# Shaping an antibody Fv against the molybdopterin synthase sulfur carrier subunit

The target is the molybdopterin synthase sulfur carrier subunit from the Bacteroidota/Chlorobiota group.

Target sequence: MGGSGGPLKIRVRLFASARELAGFETRELELPADGTLEDVWRQLESVNPAFERWKESTRFAVNQEYVRGGLRLRDGDEVAVLPPVSGG

Starting Fv, with heavy chain (HC) and light chain (LC) each numbered sequentially: VH: QVQLVQSGAEVKKPGSSVKVSCKASGYTFDFYPISWVRQAPGQGLEWMGRIVPVIDVTNYAQKFQGRVTITADKSTSTAYMELSSLRSEDTAVYYCARGDNQPGSVAALDYWGQGTTVTVSS VL: QSVLTQPPSASGTPGQRVTISCSGSSSNIGNYGVNWYQQLPGTAPKLLIYDNNKRPRGVPDRFSGSKSGTSASLAISGLQSEDEADYYCAAADDNELGIVFGGGIKLTVL

Modelled complex:
Amino acid sequence: MGGSGGPLKIRVRLFASARELAGFETRELELPADGTLEDVWRQLESVNPAFERWKESTRFAVNQEYVRGGLRLRDGDEVAVLPPVSGG
Amino acid sequence: QVQLVQSGAEVKKPGSSVKVSCKASGYTFDFYPISWVRQAPGQGLEWMGRIVPVIDVTNYAQKFQGRVTITADKSTSTAYMELSSLRSEDTAVYYCARGDNQPGSVAALDYWGQGTTVTVSS
Amino acid sequence: QSVLTQPPSASGTPGQRVTISCSGSSSNIGNYGVNWYQQLPGTAPKLLIYDNNKRPRGVPDRFSGSKSGTSASLAISGLQSEDEADYYCAAADDNELGIVFGGGIKLTVL
Repeated sequence: MGGSGGPLKIRVRLFASARELAGFETRELELPADGTLEDVWRQLESVNPAFERWKESTRFAVNQEYVRGGLRLRDGDEVAVLPPVSGG
Repeated sequence: QVQLVQSGAEVKKPGSSVKVSCKASGYTFDFYPISWVRQAPGQGLEWMGRIVPVIDVTNYAQKFQGRVTITADKSTSTAYMELSSLRSEDTAVYYCARGDNQPGSVAALDYWGQGTTVTVSS
Repeated sequence: QSVLTQPPSASGTPGQRVTISCSGSSSNIGNYGVNWYQQLPGTAPKLLIYDNNKRPRGVPDRFSGSKSGTSASLAISGLQSEDEADYYCAAADDNELGIVFGGGIKLTVL
């Protein structure tokens, strides 16, 4: 029996132009138990391929703290997706 | 083995609707987009729309906006495409296809269903 | 009209090299990787090349792809009779929110 290590349920929040590209502001996203920020980004690229071109310039915050890619996520985390500032 | 198995052929009258199913197996259904692509007799491929099941987001080609509805049931690993207000020019083979979820290749459709023939005639 | 432009047909003889072209714009081929599909008569399309020049497992290396600017090419070397099929280029597009296809090219092996 595996323990309680089922899929992670996280909340994704998109800001500024990321919100426009995706067509939503907030969604719940289920990830594998060992899910990372890279997995979040991969799903955004599936939503809109235009996200591919922003990968290097987009920053993330998890529970309101800026983080680097590769961070393992925990069930209930809120991931903010922060595109580069372009004015406006 | 990744497989996408579609529902059987349909004959429909103009003005009605059709709903085609696409049952996935051999992979984690939720994490890969499913696109629907159609091909009229003797014609090329035409993208209709896509759903990303894990986040429940759909996008539709402008041509089909308002007539197509794409859904997914994660519990049965099945995607659906419903096309309403059918016309004779909707006669086509309808395919479901899985999108790649690897960085840099999200638009590639790596596995395809066998196709579902929909004939619209009076 | 298809968003991506392909010639309607091409031909070659067994053993030859054939190049199939695809032309797009900055909003699609210019910004995104090009994918190629082979469709044998009466069958579903099959992914042949992705991200310009990469081959899925099981696709022979006599199939190769390339991209220059807003144009792409599929080359088939050592042409075989079973290569007779329709070939489609495809890419994502900034304006379509999805996938755009070429009109397809019928390759005949003489």

Every structure and binding outcome here is a computed prediction rather than a laboratory measurement.

## CDR-H3 and the surrounding loops

Step 1 makes three swaps: HC Asp30 to Ser, HC Pro103 to Leu and HC Gly104 to Leu. Asp30, in CDR-H1, sits near the like charge of target Glu30, while Pro103 and Gly104, in CDR-H3, graze target Arg42 and Glu52 respectively. The variant is expected to be a weaker binder, so the starting Fv remains the working design. No reliable binding pose emerges, and this step alone cannot separate the three effects.

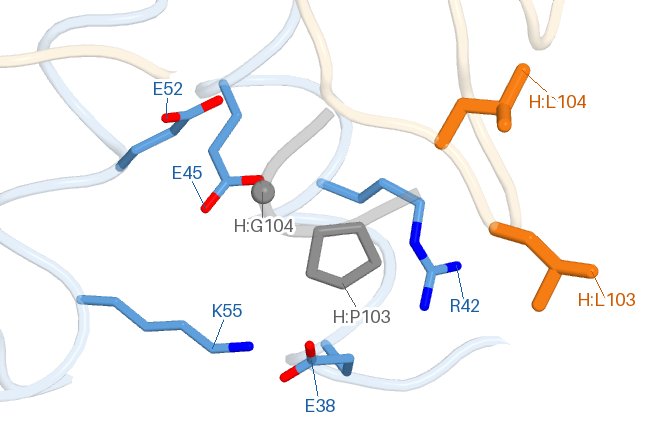
HC Pro103 to Leu and HC Gly104 to Leu, overlaid on the earlier pose, with old side chains gray, new ones orange and target residues, including Arg42 and Glu52, blue. In every panel, a dashed line is a polar contact in that particular model; only those that persist from model to model count as bonds in the text.

Step 2 changes HC Ala107, a CDR-H3 residue with no lasting target contact, to His. Weaker binding is predicted, and Ala stays. The variant cannot be placed with confidence; perhaps the larger ring is poorly accommodated in the loop as it stands.

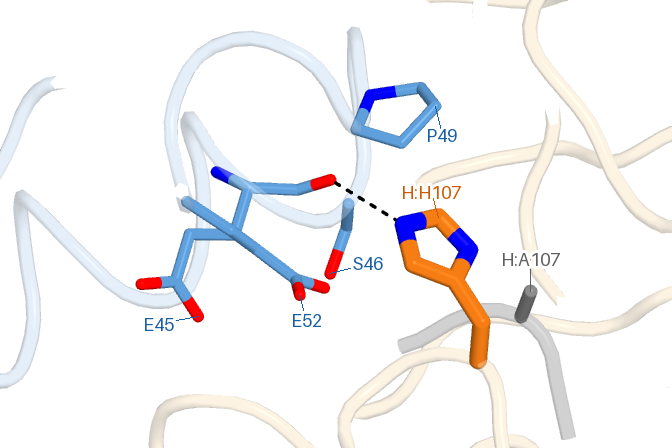
HC Ala107 to His, with target Glu45, Ser46, Pro49 and Glu52.

Step 3 swaps LC Asn31 to Glu in CDR-L1, where Asn rests against target Arg53. The result is expected to be a weaker binder and is set aside. A salt bridge might seem likely, but there is no dependable pose to support one.

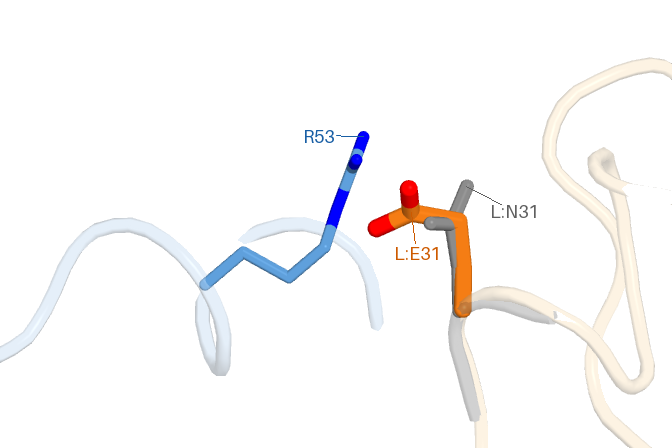
LC Asn31 to Glu, overlaid on the earlier pose beside target Arg53.

Step 4 combines HC Gln102 to Trp, HC Gly104 to Arg and LC Tyr32 to Leu. The HC residues brush target Arg42 and Glu52 respectively, while Tyr32 lies against target Pro49 and Ala50. Predicted binding falls, and none of the swaps is kept. The pose is uncertain. Losing the Tyr ring or crowding CDR-H3 could each be responsible.

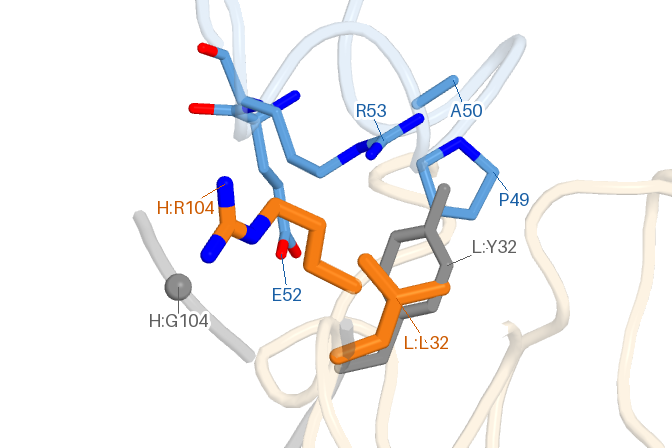
LC Tyr32 to Leu and HC Gly104 to Arg, overlaid on the earlier pose with target Pro49, Ala50, Glu52 and Arg53.

Step 5 swaps HC Gln102 to Thr, shortening a side chain that only just reaches target Arg42. The variant is expected to bind about as well as the working design, which keeps Gln. Thr makes no steady contact, suggesting that the touch on Arg42 is worth little here.

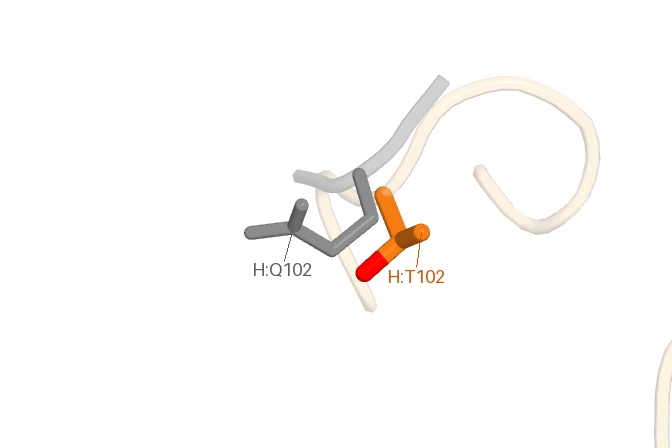
HC Gln102 to Thr, with no target residue close enough to draw.

Step 6 changes LC Asn31, the neighbor of target Arg53, to Arg. This is expected to be a weaker binder, and Asn stays. No clear pose is found. Repulsion between arginines is possible, but since Glu also loses ground, a preference for a compact, neutral side chain fits both results better.

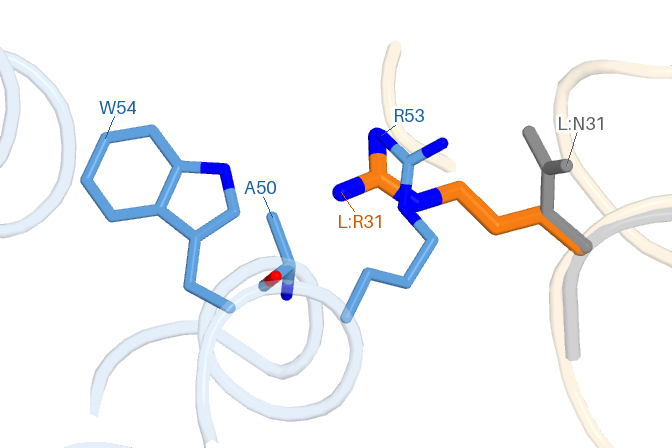
LC Asn31 to Arg, overlaid on the earlier pose with target Ala50, Arg53 and Trp54.

Step 7 swaps LC Leu97 to Ala in CDR-L3, where Leu skims target Asn48. Predicted binding is essentially unchanged, and the working design retains Leu. Ala has no steady contact, while LC Tyr32 gains a hydrogen bond to target Arg53. The Leu side chain appears dispensable.

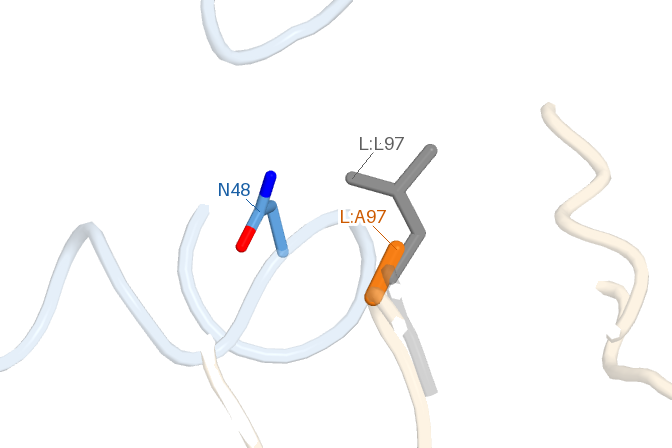
LC Leu97 to Ala, with target Asn48.

## The heavy-chain loops along the target's strand and helix

Step 8 changes HC Ile55 to Glu in CDR-H2. Ile nestles against target Phe24, Arg27 and Leu29, and its backbone hydrogen-bonds to Arg27. The variant is expected to be a weaker binder and is dropped. Its pose is unresolved, but a carboxylate probably pays too much to shed water on this largely nonpolar patch, even with Arg27 nearby.

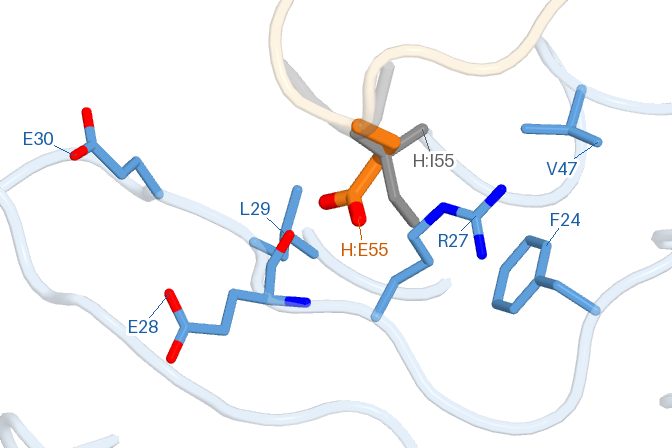
HC Ile55 to Glu, overlaid on the earlier pose with target Phe24, Arg27 and Leu29.

Step 9 swaps HC Asp30 to Ser on its own, next to the negative charge of target Glu30. This variant is expected to be a stronger binder and becomes the working design. Ser makes no steady contact. Elsewhere, LC Tyr32 gains a hydrogen bond to target Arg53, and HC Asn59 loses one to the backbone of target Val47. Relief of charge repulsion is the likely benefit, which points to one or both leucines as the problem in step 1.

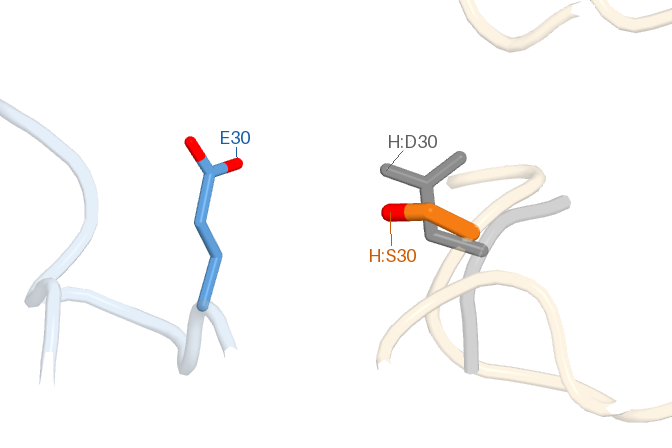
HC Asp30 to Ser, with target Glu30.

Step 10 combines HC Val54 to Tyr, HC Ile55 to Asp and HC Val106 to Asn. Val54 touches target Glu30 and Gln43, Ile55 covers the patch around target Phe24, and Val106 leans on target Glu45. A far weaker binder is expected, and the swaps are discarded. No trustworthy pose is available. An acid at position 55 echoes step 8, although bulk at 54 or polarity at 106 may add to the cost.

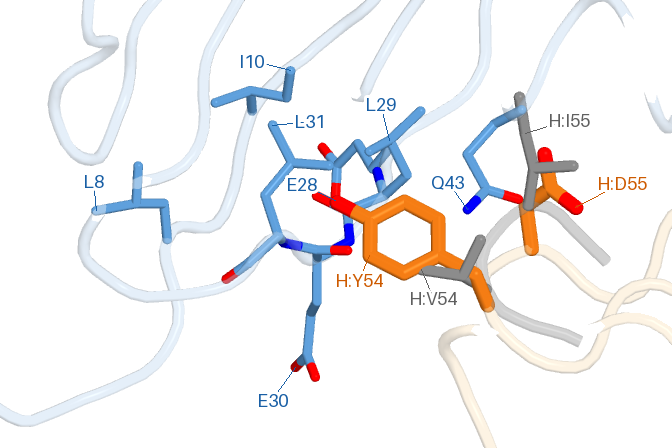
HC Val54 to Tyr and HC Ile55 to Asp, overlaid on the earlier pose with target Leu29, Glu30 and Gln43.

Step 11 tries HC Gln102 to Thr with HC Ser30 now in place; Gln still grazes target Arg42. This time the prediction is for weaker binding, so Gln stays. The pose is uncertain, and the contacts do not explain the difference from step 5.

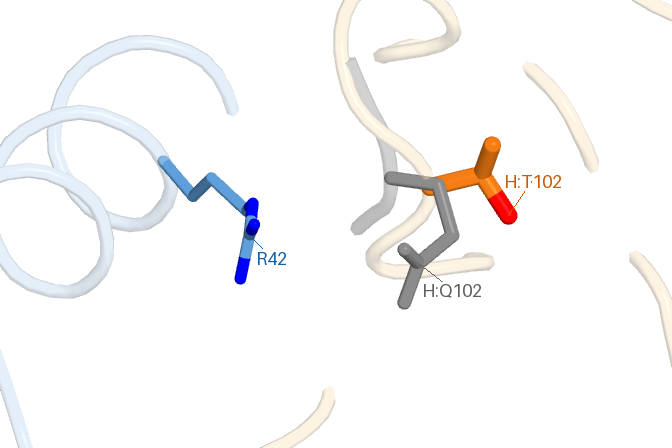
HC Gln102 to Thr, with target Arg42.

Step 12 swaps HC Val54 to Ser, replacing a nonpolar side chain that lies against target Glu30 and Gln43. The variant is expected to be a far stronger binder and takes over as the working design. Ser54 touches and hydrogen-bonds to Gln43, and its backbone hydrogen-bonds to that of Glu30. The neighbors also engage: HC Ser30 hydrogen-bonds to target Glu30, HC Phe31 packs against the same residue, and the backbone of HC Asp56 bonds to target Arg27. The small hydroxyl side chain probably satisfies Gln43 while letting CDR-H2 settle closer to the target strand.

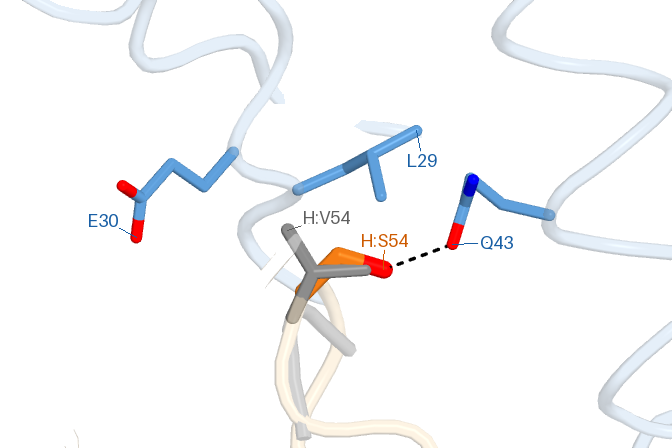
HC Val54 to Ser, with target Leu29, Glu30 and Gln43.

## CDR-H3 against the target's helices

Step 13 makes the swaps HC Asp100 to Gly, HC Ala107 to His and LC Leu97 to Ala. Neither HC residue has a steady target contact, and Leu97 only brushes target Asn48 and Pro49. Stronger binding is predicted, and all three enter the working design.

His107 hydrogen-bonds to the backbone of target Glu45 and rests on target Ser46 and Pro49. Gly100 just reaches Ser46, and Ala97 keeps the faint contacts of Leu. HC Arg50 adds packing against Ser46, as does LC Tyr32 against target Glu52. Since His alone is unfavorable in step 2, context evidently matters. Gly100 may give the ring room, but the other swaps, including those kept earlier, could also contribute.

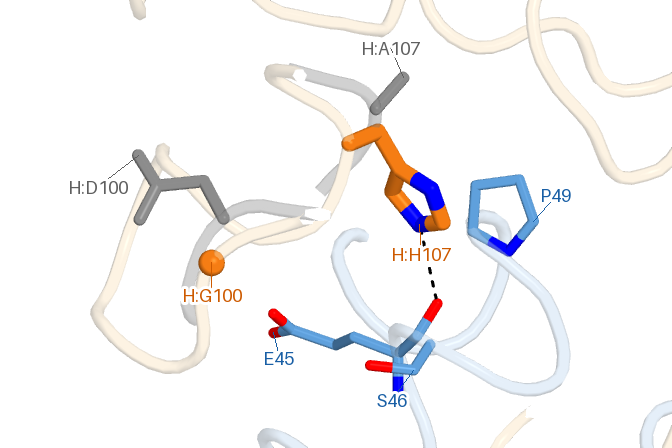
HC Ala107 to His and HC Asp100 to Gly, with target Glu45, Ser46 and Pro49.

Step 14 changes HC Pro103, which now lies against target Arg42, to Asn. Expected binding is about level, and Pro stays. Asn has no lasting contact, but the backbone of HC Gly104 gains a hydrogen bond to Arg42 and HC Ser105 gains one to target Glu52. These may offset the lost packing.

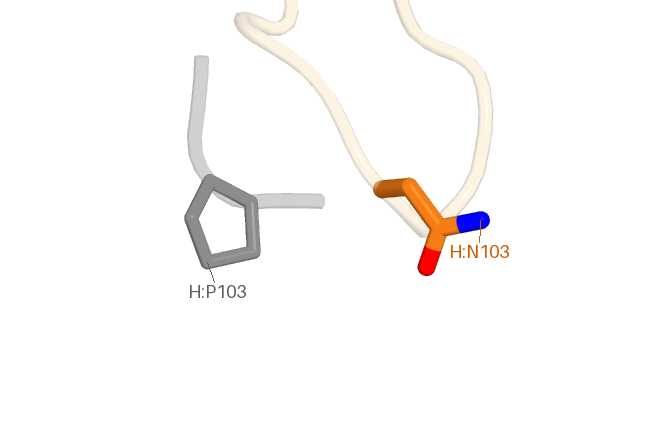
HC Pro103 to Asn, with the old binder overlaid on the new pose and no target residue close enough to draw.

Step 15 swaps HC His107 to Arg, replacing the ring that bonds to the backbone of target Glu45 and covers target Ser46 and Pro49. The variant is expected to be a weaker binder, so His remains. Arg keeps those contacts and adds a hydrogen bond to the Ser46 backbone. However, HC Arg50 and HC Val106 stop packing against Ser46, and LC Tyr32 loses its bond to the backbone of target Ala50. The long, charged side chain seems to unsettle its neighbors.

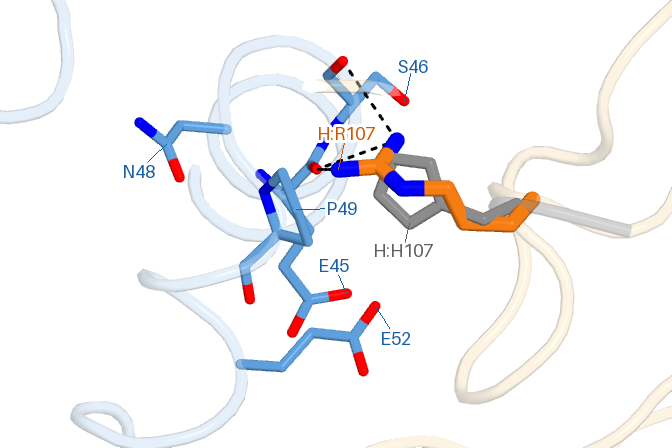
HC His107 to Arg, with target Glu45, Ser46 and Pro49.

Step 16 changes HC His107 to Tyr at the same site on target Glu45, Ser46 and Pro49. A comparable binder is expected, and His is retained. Tyr touches all three and hydrogen-bonds to the backbones of Glu45 and Ser46, while only the packing of HC Arg50 against Ser46 is lost. A flat ring that can donate a hydrogen bond appears to suit the loop in its present form.

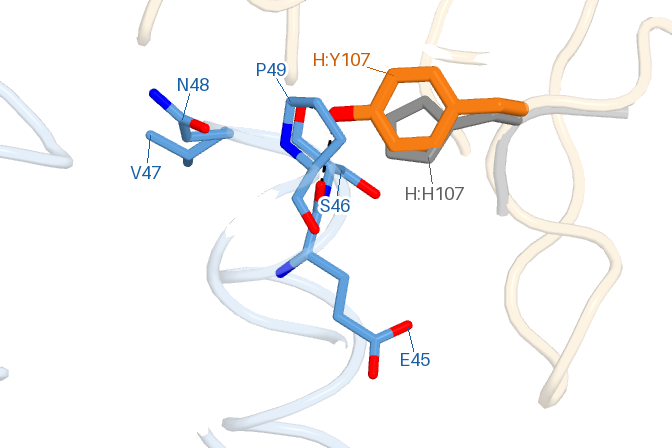
HC His107 to Tyr, with target Glu45, Ser46 and Pro49.

Step 17 combines HC His107 to Arg, LC Asn31 to Trp and LC Ala97 to Ile. His107 engages target Glu45, Ser46 and Pro49, Asn31 meets target Arg53, and Ala97 skims target Asn48 and Pro49. The combination is expected to be a weaker binder and is not kept.

Arg107 touches Pro49 and forms a salt bridge with target Glu52, but lacks the bond to Glu45. Trp31 lies against Arg53, Ile97 meets Asn48, and the backbone of HC Asn101 bonds to target Arg42. Meanwhile, HC Phe31 and LC Tyr32 lose their hydrogen bonds to target Gln43 and Ala50 respectively, and HC Val106 leaves Ser46. These losses probably outweigh the gains. Step 15 implicates Arg107, but the share of the LC swaps is unknown.

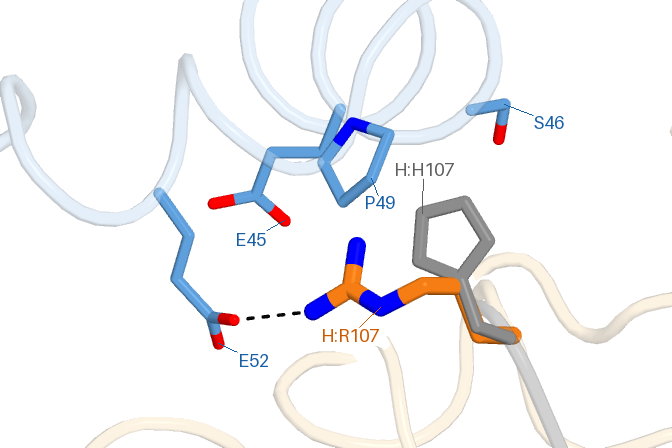
HC His107 to Arg, with target Glu45, Ser46, Pro49 and Glu52.

## The interface as a whole

The best design overall comes from step 13 and is expected to be a far stronger binder than the starting Fv. It carries HC Ser30, Ser54, Gly100 and His107 together with LC Ala97, and its interface is predicted with confidence.

Final sequence: VH: QVQLVQSGAEVKKPGSSVKVSCKASGYTFSFYPISWVRQAPGQGLEWMGRIVPSIDVTNYAQKFQGRVTITADKSTSTAYMELSSLRSEDTAVYYCARGGNQPGSVHALDYWGQGTTVTVSS VL: QSVLTQPPSASGTPGQRVTISCSGSSSNIGNYGVNWYQQLPGTAPKLLIYDNNKRPRGVPDRFSGSKSGTSASLAISGLQSEDEADYYCAAADDNEAGIVFGGGIKLTVL

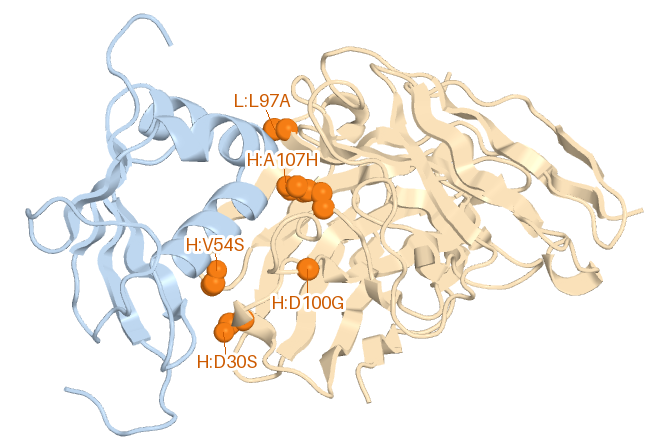
The final complex, with the target pale blue, the binder pale orange and side chains that differ from the start as orange spheres.

Along the target strand, the predictions favor small, neutral, polar side chains at HC 30 and HC 54, facing target Glu30 and Gln43. Beside them they favor nonpolar cover, with HC Ile55 and Val57 on the patch around target Phe24 and HC Phe31 against target Leu31 and Pro32.

On the helices, they favor a hydrogen-bonding ring, His or Tyr, at HC 107, though only as tested alongside HC Gly100 and the other retained swaps. HC Arg50 bonds to the backbone of target Ser46 and Val47, with HC Val52 and Val106 packing nearby. LC Tyr32 lays its ring over target Pro49 and Ala50, while neutral LC Asn31 and acidic LC Asp94 meet target Arg53.

The predictions disfavor acids at HC 30 or HC 55, either charge at LC 31, Arg at HC 107 and paired leucines at HC 103 and 104. Above all, they favor side chains that fit without costing their neighbors established contacts.